Designing a minibinder against YhcF

The target is YhcF, a GntR-family DNA-binding transcriptional regulator from Curtobacterium.

Target sequence: MIGSGAPTGADAIAELIRGQIAVGLLAPGARLPSVRQLARDMSVAPGTVAKAFQRLDAEGFVVTRLGSGTRVAERSGALPGAILDTLRRSVEDADRHNVGIEQLHAALDAMWAAEHPTPPE

Starting binder sequence: SAEALLRAFVRLLRAALRRGPLTAEEAERIADDTYDDMFYRFGDANPDDDDDDNSPAYREFSRELDEIFEGFLEVAARRA

A model of the two together, with the target as the first chain:
Amino acid sequence: MIGSGAPTGADAIAELIRGQIAVGLLAPGARLPSVRQLARDMSVAPGTVAKAFQRLDAEGFVVTRLGSGTRVAERSGALPGAILDTLRRSVEDADRHNVGIEQLHAALDAMWAAEHPTPPE
Amino acid sequence: SAEALLRAFVRLLRAALRRGPLTAEEAERIADDTYDDMFYRFGDANPDDDDDDNSPAYREFSRELDEIFEGFLEVAARRA
């Protein structure tokens, strides 16, 4: 689950949670920690966590209902298993070959761009 | 207003106690969910606070919510 670390802004917290959803750590319907509890765990103001949850809700990743907390949206889910398997192997192979995250990001961006050319201006 | 939200928090927590005894887990879950609801409403009333994690208004509201939260848990525990 989310713990102590560098991210302190609402955008950073939302991105962390989106990542956990994408890799299947937070399944559809799963309940997120309360704003109060997460703020304590991350040593951030509760308002910052609340803003992160509201952003995730607006983006469709979670659903907040009064009296029922915040849950991962049913349509929000992990990446397809085949994609997750490929990514996990890539991370493992990167570790074995001493390839850092920055290099992986650059490679992924380049591969994506090759398949999705920039539209005409 | 912030004061209206604090009164709502107390009222909702008292309503939960009136329905019957709560286990410690039930009391904490109800308090957490209600606390979160108050923060969402407070944020809606202060939309210009985009990246303010420590504004005086938010800190004071949080402190007062925490006092009510802890009082509720004590009352619930005595009634359990």
């Amino acid at each position: 689950m989310i713990g102590s670390g560098a991210p302190t802004g609402a955008d950073a917290i939302a991105e962390l949670i989106r990542g956990q959803i994408a890799v299947g750590l937070l399944a559809p319907g799963a309940r997120l920690p309360s704003v109060r509890q997460l703020a304590r765990d991350m040593s951030v103001a509760p308002g910052t966590v609340a803003k992160a949850f509201q952003r995730l809700d607006a983006e469709g990743f979670v659903v907040t209902r009064l009296g029922s907390g915040t849950r991962v949206a049913e349509r929000s889910g992990a990446l397809p298993g085949a994609i997750l398997d490929t990514l996990r192997r890539s991370v493992e192979d990167a570790d074995r070959h001493n390839v850092g995250i920055e290099q992986l990001h650059a490679a992924l961006d380049a591969m994506w761009a090759a398949e999705h050319p920039t539209p005409p201006e | 207003s912030a004061e209206a939200l604090l009164r709502a928090f107390v009222r909702l927590l008292r309503a939960a106690l009136r329905r019957g005894p709560l286990t410690a887990e039930e009391a904490e879950r109800i308090a957490d969910d209600t606390y979160d609801d108050m923060f969402y409403r407070f944020g809606d009333a202060n939309p210009d606070d985009d990246d303010d994690d420590n504004s005086p208004a938010y800190r004071e509201f949080s402190r007062e919510l925490d006092e009510i939260f802890e009082g509720f848990l004590e009352v619930a525990a005595r009634r359990a």

All structures and binding outcomes described here are computed predictions, not measurements.

The first variant carries D36A and scores about level with the starting design, which remains the incumbent, or best design so far. Binder Asp36, in helix 2, rests against target Ser34 and Val35 and hydrogen-bonds to the Val35 backbone. Alanine keeps only the packing against Val35. Nearby polar contacts rearrange, which may offset the lost bond.

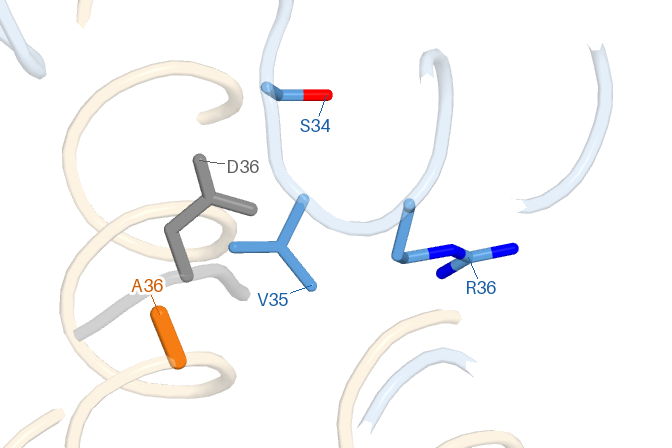
D36A beside target Ser34, Val35 and Arg36, with the old side chain in gray, the new one in orange and the target's residues in blue. Only one of the repeated predictions is pictured each time, with dashes for its possible hydrogen bonds; the text follows the consensus of the predictions, so the two can differ.

With D33N/D50I/D52E/F69G, the binder is far less likely to bind, by the model. In the incumbent, Asp33 forms a salt bridge with target Arg31, the Asp50 backbone bonds to target Lys51, and Phe69 lies against target Arg36. The variant cannot be placed reliably. Trading a helical aromatic residue for glycine is a plausible cost, but no single mutation can be blamed.

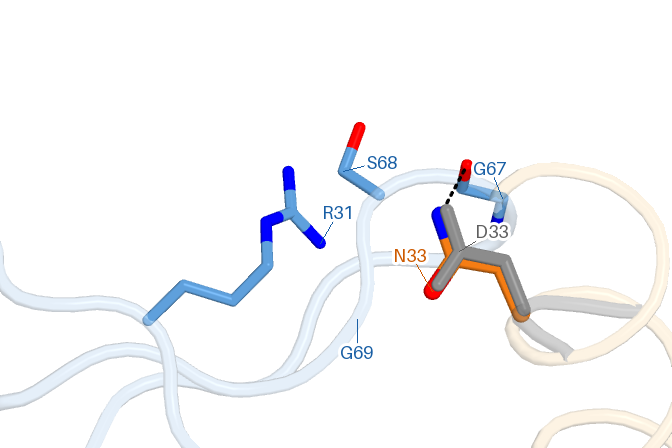
D33N with target Arg31, Gly67, Ser68 and Gly69.

D36I/Y40H is predicted to diminish binding. Isoleucine cannot make the hydrogen bond from binder Asp36 to target Val35, and histidine offers less nonpolar surface than binder Tyr40, which sits among target Ala50, Phe53, Gln54 and Thr64. Either loss could matter, although the variant's own contacts are uncertain.

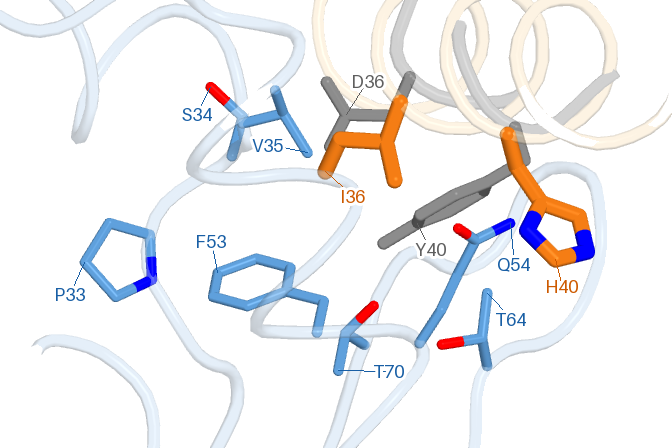
Y40H and D36I, laid onto the earlier design's pose, near target Val35, Phe53, Gln54 and Thr70.

Y40F/D53G scores far above the starting design and becomes the incumbent. Binder Phe40 gives up the tyrosine's hydrogen bond to target Thr70 but keeps its packing, reaches target Val35 and bonds through its backbone to target Gln54. In the binder's loop, Asp53 only grazes the target, whereas Gly53 makes a backbone-to-backbone hydrogen bond with target Thr48. Binder Asp44 also gains a bond to Gln54. A better-seated ring and a closer loop are both plausible causes, and this variant does not separate them.

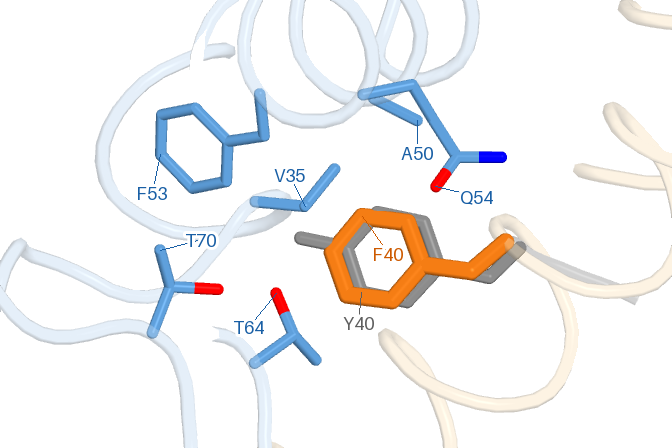
Y40F among target Val35, Ala50, Phe53, Gln54, Thr64 and Thr70.

D33Q/D52Q scores below the incumbent. Both binder aspartates lose salt bridges, Asp33 with target Arg31 and Asp52 with target Arg55. Gln33 hardly reaches the target, while Gln52 bonds to the backbone of target Ala10. Binder Asp51 takes over the pairing with Arg55, apparently without making up the difference.

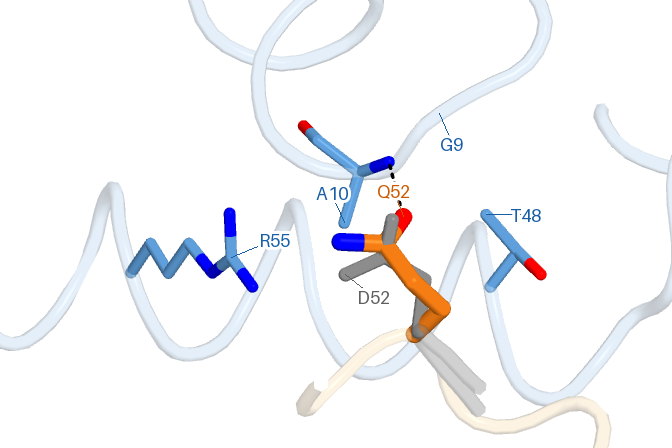
D52Q near target Gly9, Ala10, Thr48 and Arg55.

The pair Y35R/D37E is predicted to diminish binding sharply. In the incumbent, Tyr35 leans on target Arg36, while Asp37 touches target Leu66 and bonds to the neighboring Gly67 backbone. No dependable complex emerges for the variant. Placing an arginine beside Arg36 may cause repulsion, and the longer glutamate may fit the target's loop poorly.

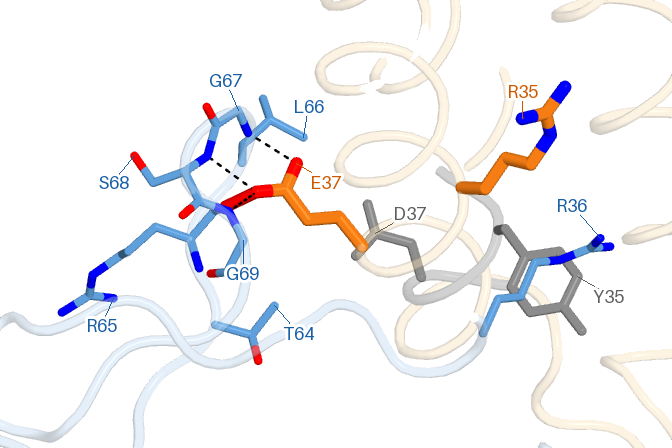
D37E and Y35R with target Arg36 and the stretch from Thr64 to Gly69.

E70M leaves predicted binding about unchanged and is not kept. Binder Glu70, in helix 3, forms a salt bridge with target Arg36, which methionine merely brushes. The bridge seems dispensable, perhaps because binder Asp66 also pairs with that arginine.

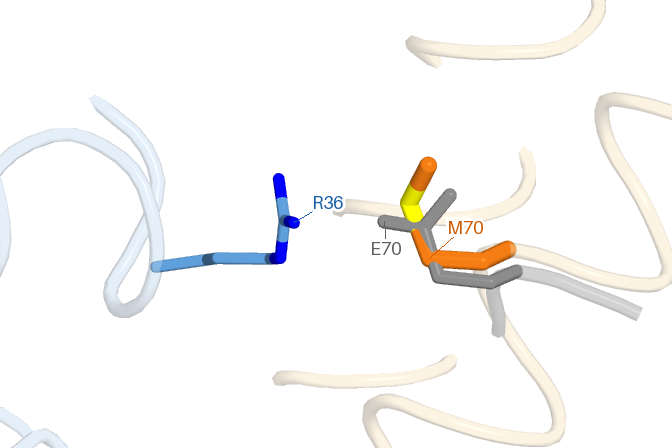
E70M beside target Arg36.

F69Y makes the design more likely to bind, by the model, and is carried forward. Both rings at binder position 69 lie against target Arg36, so the contacts do not explain the gain. Tyrosine's more polar, electron-rich ring may be a better partner for the positive guanidinium group.

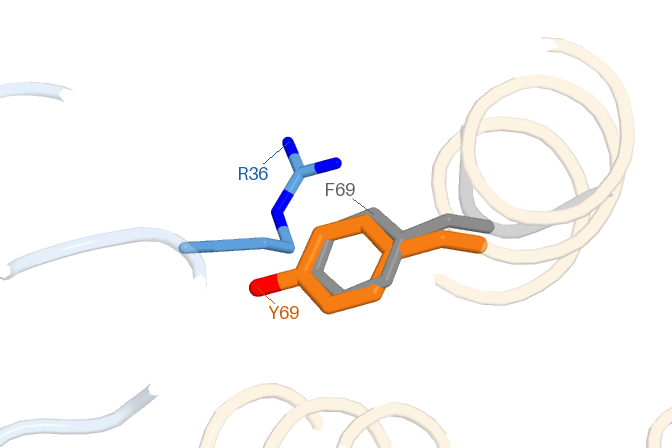
F69Y next to target Arg36.

The variant D36S/F40W/G53D/Y69R scores far below the incumbent. Its position on the target is unresolved, so only the old contacts offer clues. Tryptophan may crowd the site around target Phe53, aspartate restores a side chain where the binder's loop meets target Thr48, and arginine brings positive charge toward target Arg36. Serine may also be too short to bond to target Val35.

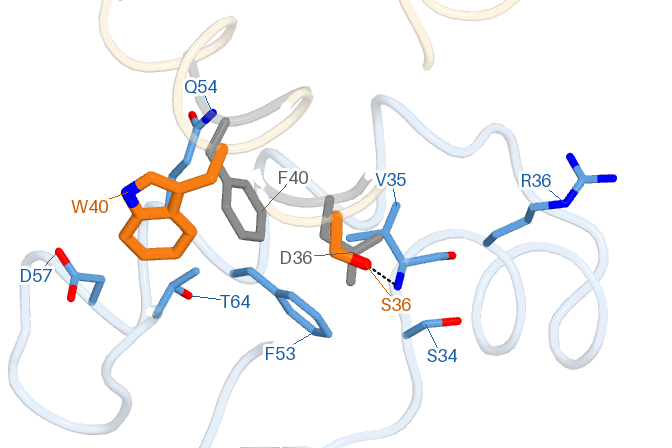
F40W and D36S near target Ser34, Val35, Phe53, Gln54 and Thr64.

Y35L/G53L is predicted to diminish binding greatly. Binder Leu35 still touches target Arg36 but loses the tyrosine's contact with target Val35. Binder Leu53 presses against target Gly47 and Thr48, and the backbone bond that glycine makes with Thr48 disappears. The added bulk may hold the loop away, though either mutation could contribute.

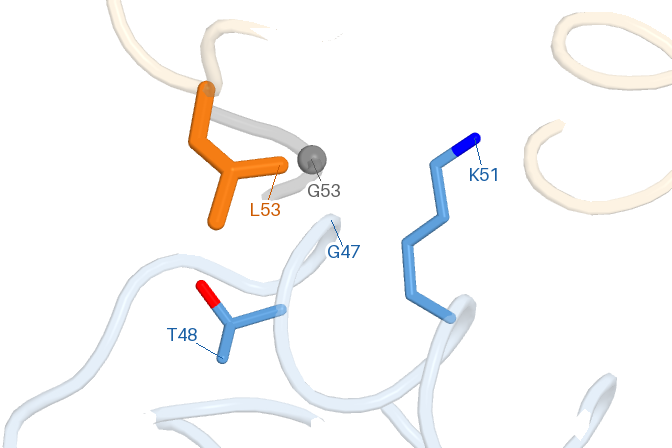
G53L with target Gly47, Thr48 and Lys51.

With P47A, the binder is about as likely to bind, by the model, and the incumbent stands. Proline and alanine at this loop position both only skim target Lys51. Binder Phe40 shifts from target Val35, Ala50 and Phe53 toward target Asp57 without evident cost, a caution against reading too much into any one modelled contact.

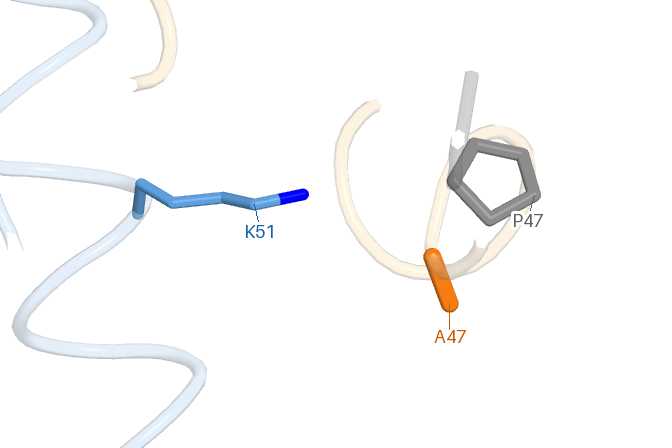
P47A near target Lys51.

G53E scores far below the incumbent. Binder Glu53 gains a salt bridge with target Lys51 but loses the backbone bond to target Thr48. Its neighbor Asp52 also lets go of target Ala10, Thr48 and Arg55. This single mutation isolates position 53, and suggests that the close backbone approach glycine allows is worth more than an added charge pair.

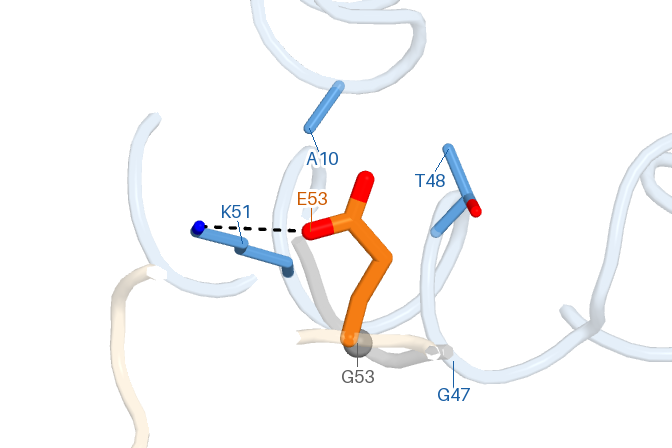
G53E among target Ala10, Gly47, Thr48 and Lys51.

D33N/N54D has little effect on predicted binding and is not adopted. Binder Asn33 replaces the salt bridge to target Arg31 with a hydrogen bond and adds a bond to the backbone of target Gly67, apparently an even trade. Binder residue 54 rests on target Ala45 as either amide or acid.

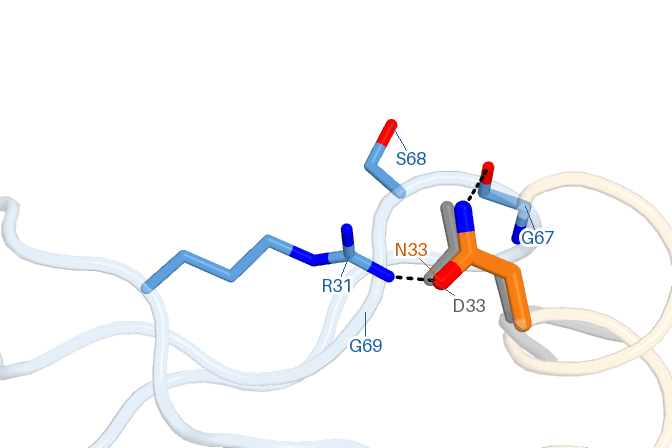
D33N beside target Arg31, Gly67, Ser68 and Gly69.

D36E/D51P scores about the same as the incumbent, which stays. The longer binder Glu36 keeps the bond to the target's Val35 backbone, reaches target Phe53, and bonds to both backbone and side chain of target Thr70. Binder Pro51 gains a backbone bond to target Arg55. Here a richer set of contacts brings no predicted advantage.

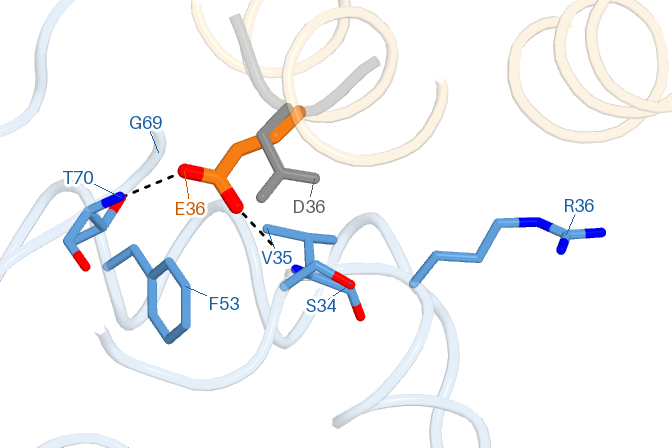
D36E with target Ser34, Val35, Phe53 and Thr70.

A binder carrying D32H/D44P is less likely to bind, by the model. His32 touches target Ser34 just as aspartate does, but Pro44 loses the hydrogen bond to target Gln54, and binder Asp52 parts from target Ala10 and Arg55. Proline may distort helix 2 and the loop after it, although its effect is not isolated.

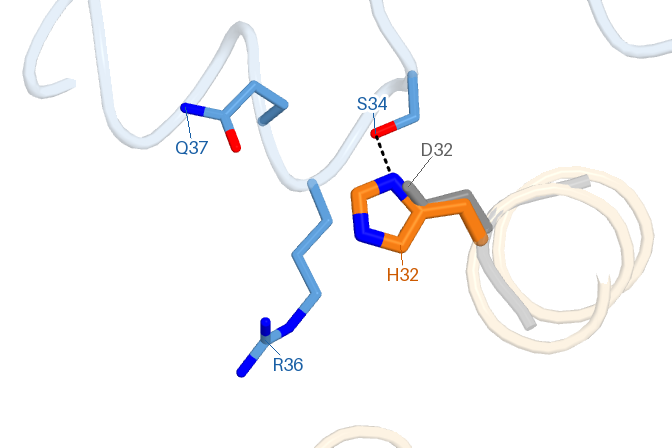
D32H near target Ser34, Arg36 and Gln37.

D33N/D36E/F39M/S62A is predicted to boost binding and becomes the incumbent. Binder Asn33 again bonds to target Arg31 and Gly67, and binder Glu36 to target Val35 and Thr70. Where binder Phe39 spans target Pro46, Gly47 and Ala50, Met39 touches only Pro46. Binder Ala62 now sits against that proline, which serine scarcely reaches. Since D33N and D36E each appear in earlier neutral variants, the gain may come from repacking around Pro46 or from the combination.

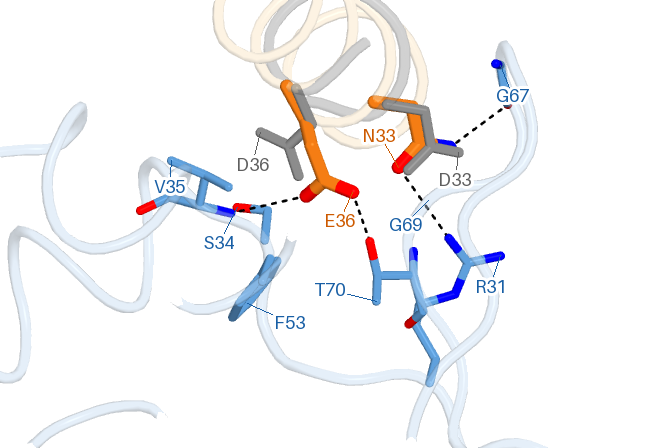
D36E and D33N with target Arg31, Val35, Phe53, Gly67 and Thr70.

M39L/F40L/D44N/G53S scores far below this incumbent. Binder Leu39 still meets target Pro46, and binder Asn44 still bonds to target Gln54. However, binder Leu40 loses the ring's contacts with target Val35 and Phe53, and binder Ser53 loses the backbone bond to target Thr48. These latter changes seem the likelier causes.

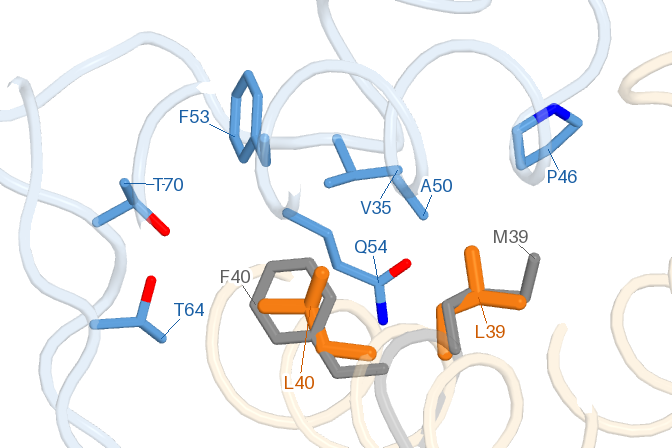
F40L and M39L among target Val35, Pro46, Ala50, Phe53 and Gln54.

N33L/F40L makes the design much less likely to bind, by the model. Leucine at binder position 33 cannot reproduce the amide's bonds to target Arg31 and Gly67, and at position 40 it removes the ring beside target Phe53. The variant has no trustworthy binding geometry, so both explanations are tentative.

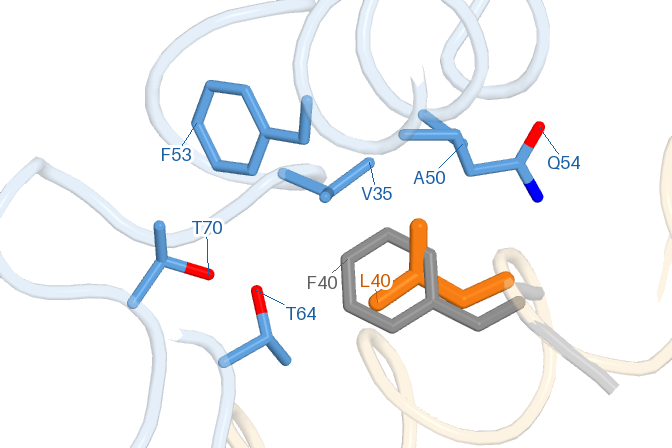
F40L with target Val35, Ala50, Phe53, Gln54, Thr64 and Thr70.

D51P alone scores about level with the incumbent and is not retained. Binder residue 51 bonds to target Arg55 through its backbone as either aspartate or proline, which may be why the side chain matters little.

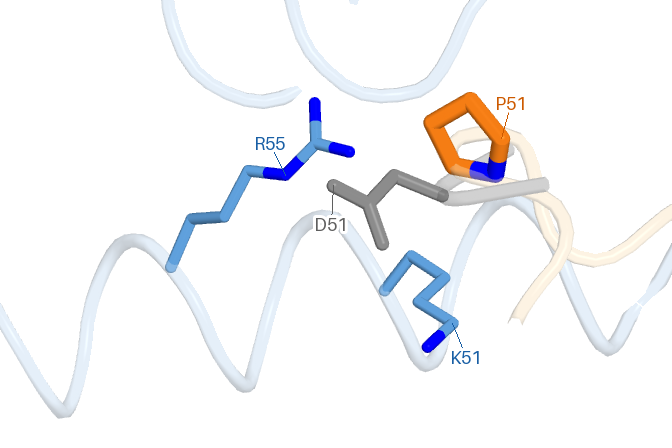
D51P near target Lys51 and Arg55.

The best design overall combines D33N/D36E/F39M/Y40F/D53G/S62A/F69Y. It scores far above the starting design, and its interface is predicted with confidence.

Final binder sequence: SAEALLRAFVRLLRAALRRGPLTAEEAERIADNTYEDMMFRFGDANPDDDDDGNSPAYREFARELDEIYEGFLEVAARRA

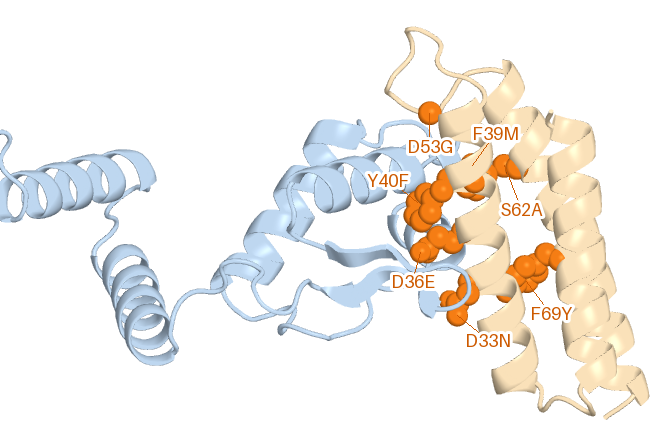
The final complex, with the target in pale blue, the binder in pale orange and the side chains that differ from the start as orange spheres.

The predictions favor a binder whose helix 2 places phenylalanine at position 40 among target Val35, Ala50, Phe53, Gln54 and Thr64. Histidine, tryptophan and leucine there all occur in poorer variants, though always with other mutations. Nearby, the favored design offers hydrogen-bonding side chains: Asn33 for target Arg31 and Gly67, Glu36 for target Val35 and Thr70, Asp37 for target Gly67, and Asp44 for target Gln54. Aspartate also serves at 33 and 36, and even alanine is tolerated at 36 in the starting design. Binder Met39 and Ala62 supply nonpolar cover for target Pro46.

Around target Arg36, the predictions favor aromatic and acidic binder residues: Tyr35, Asp66 and, at 69, tyrosine over phenylalanine, while Glu70 is replaceable. In the binder's loop, they strongly favor glycine at 53, with its backbone bonded to target Thr48. The clearest thing to avoid is a side chain at that position, even one that makes a salt bridge. Combined mutations also argue, less directly, against arginine at binder positions 35 and 69, glutamine or leucine at 33, and proline at 44.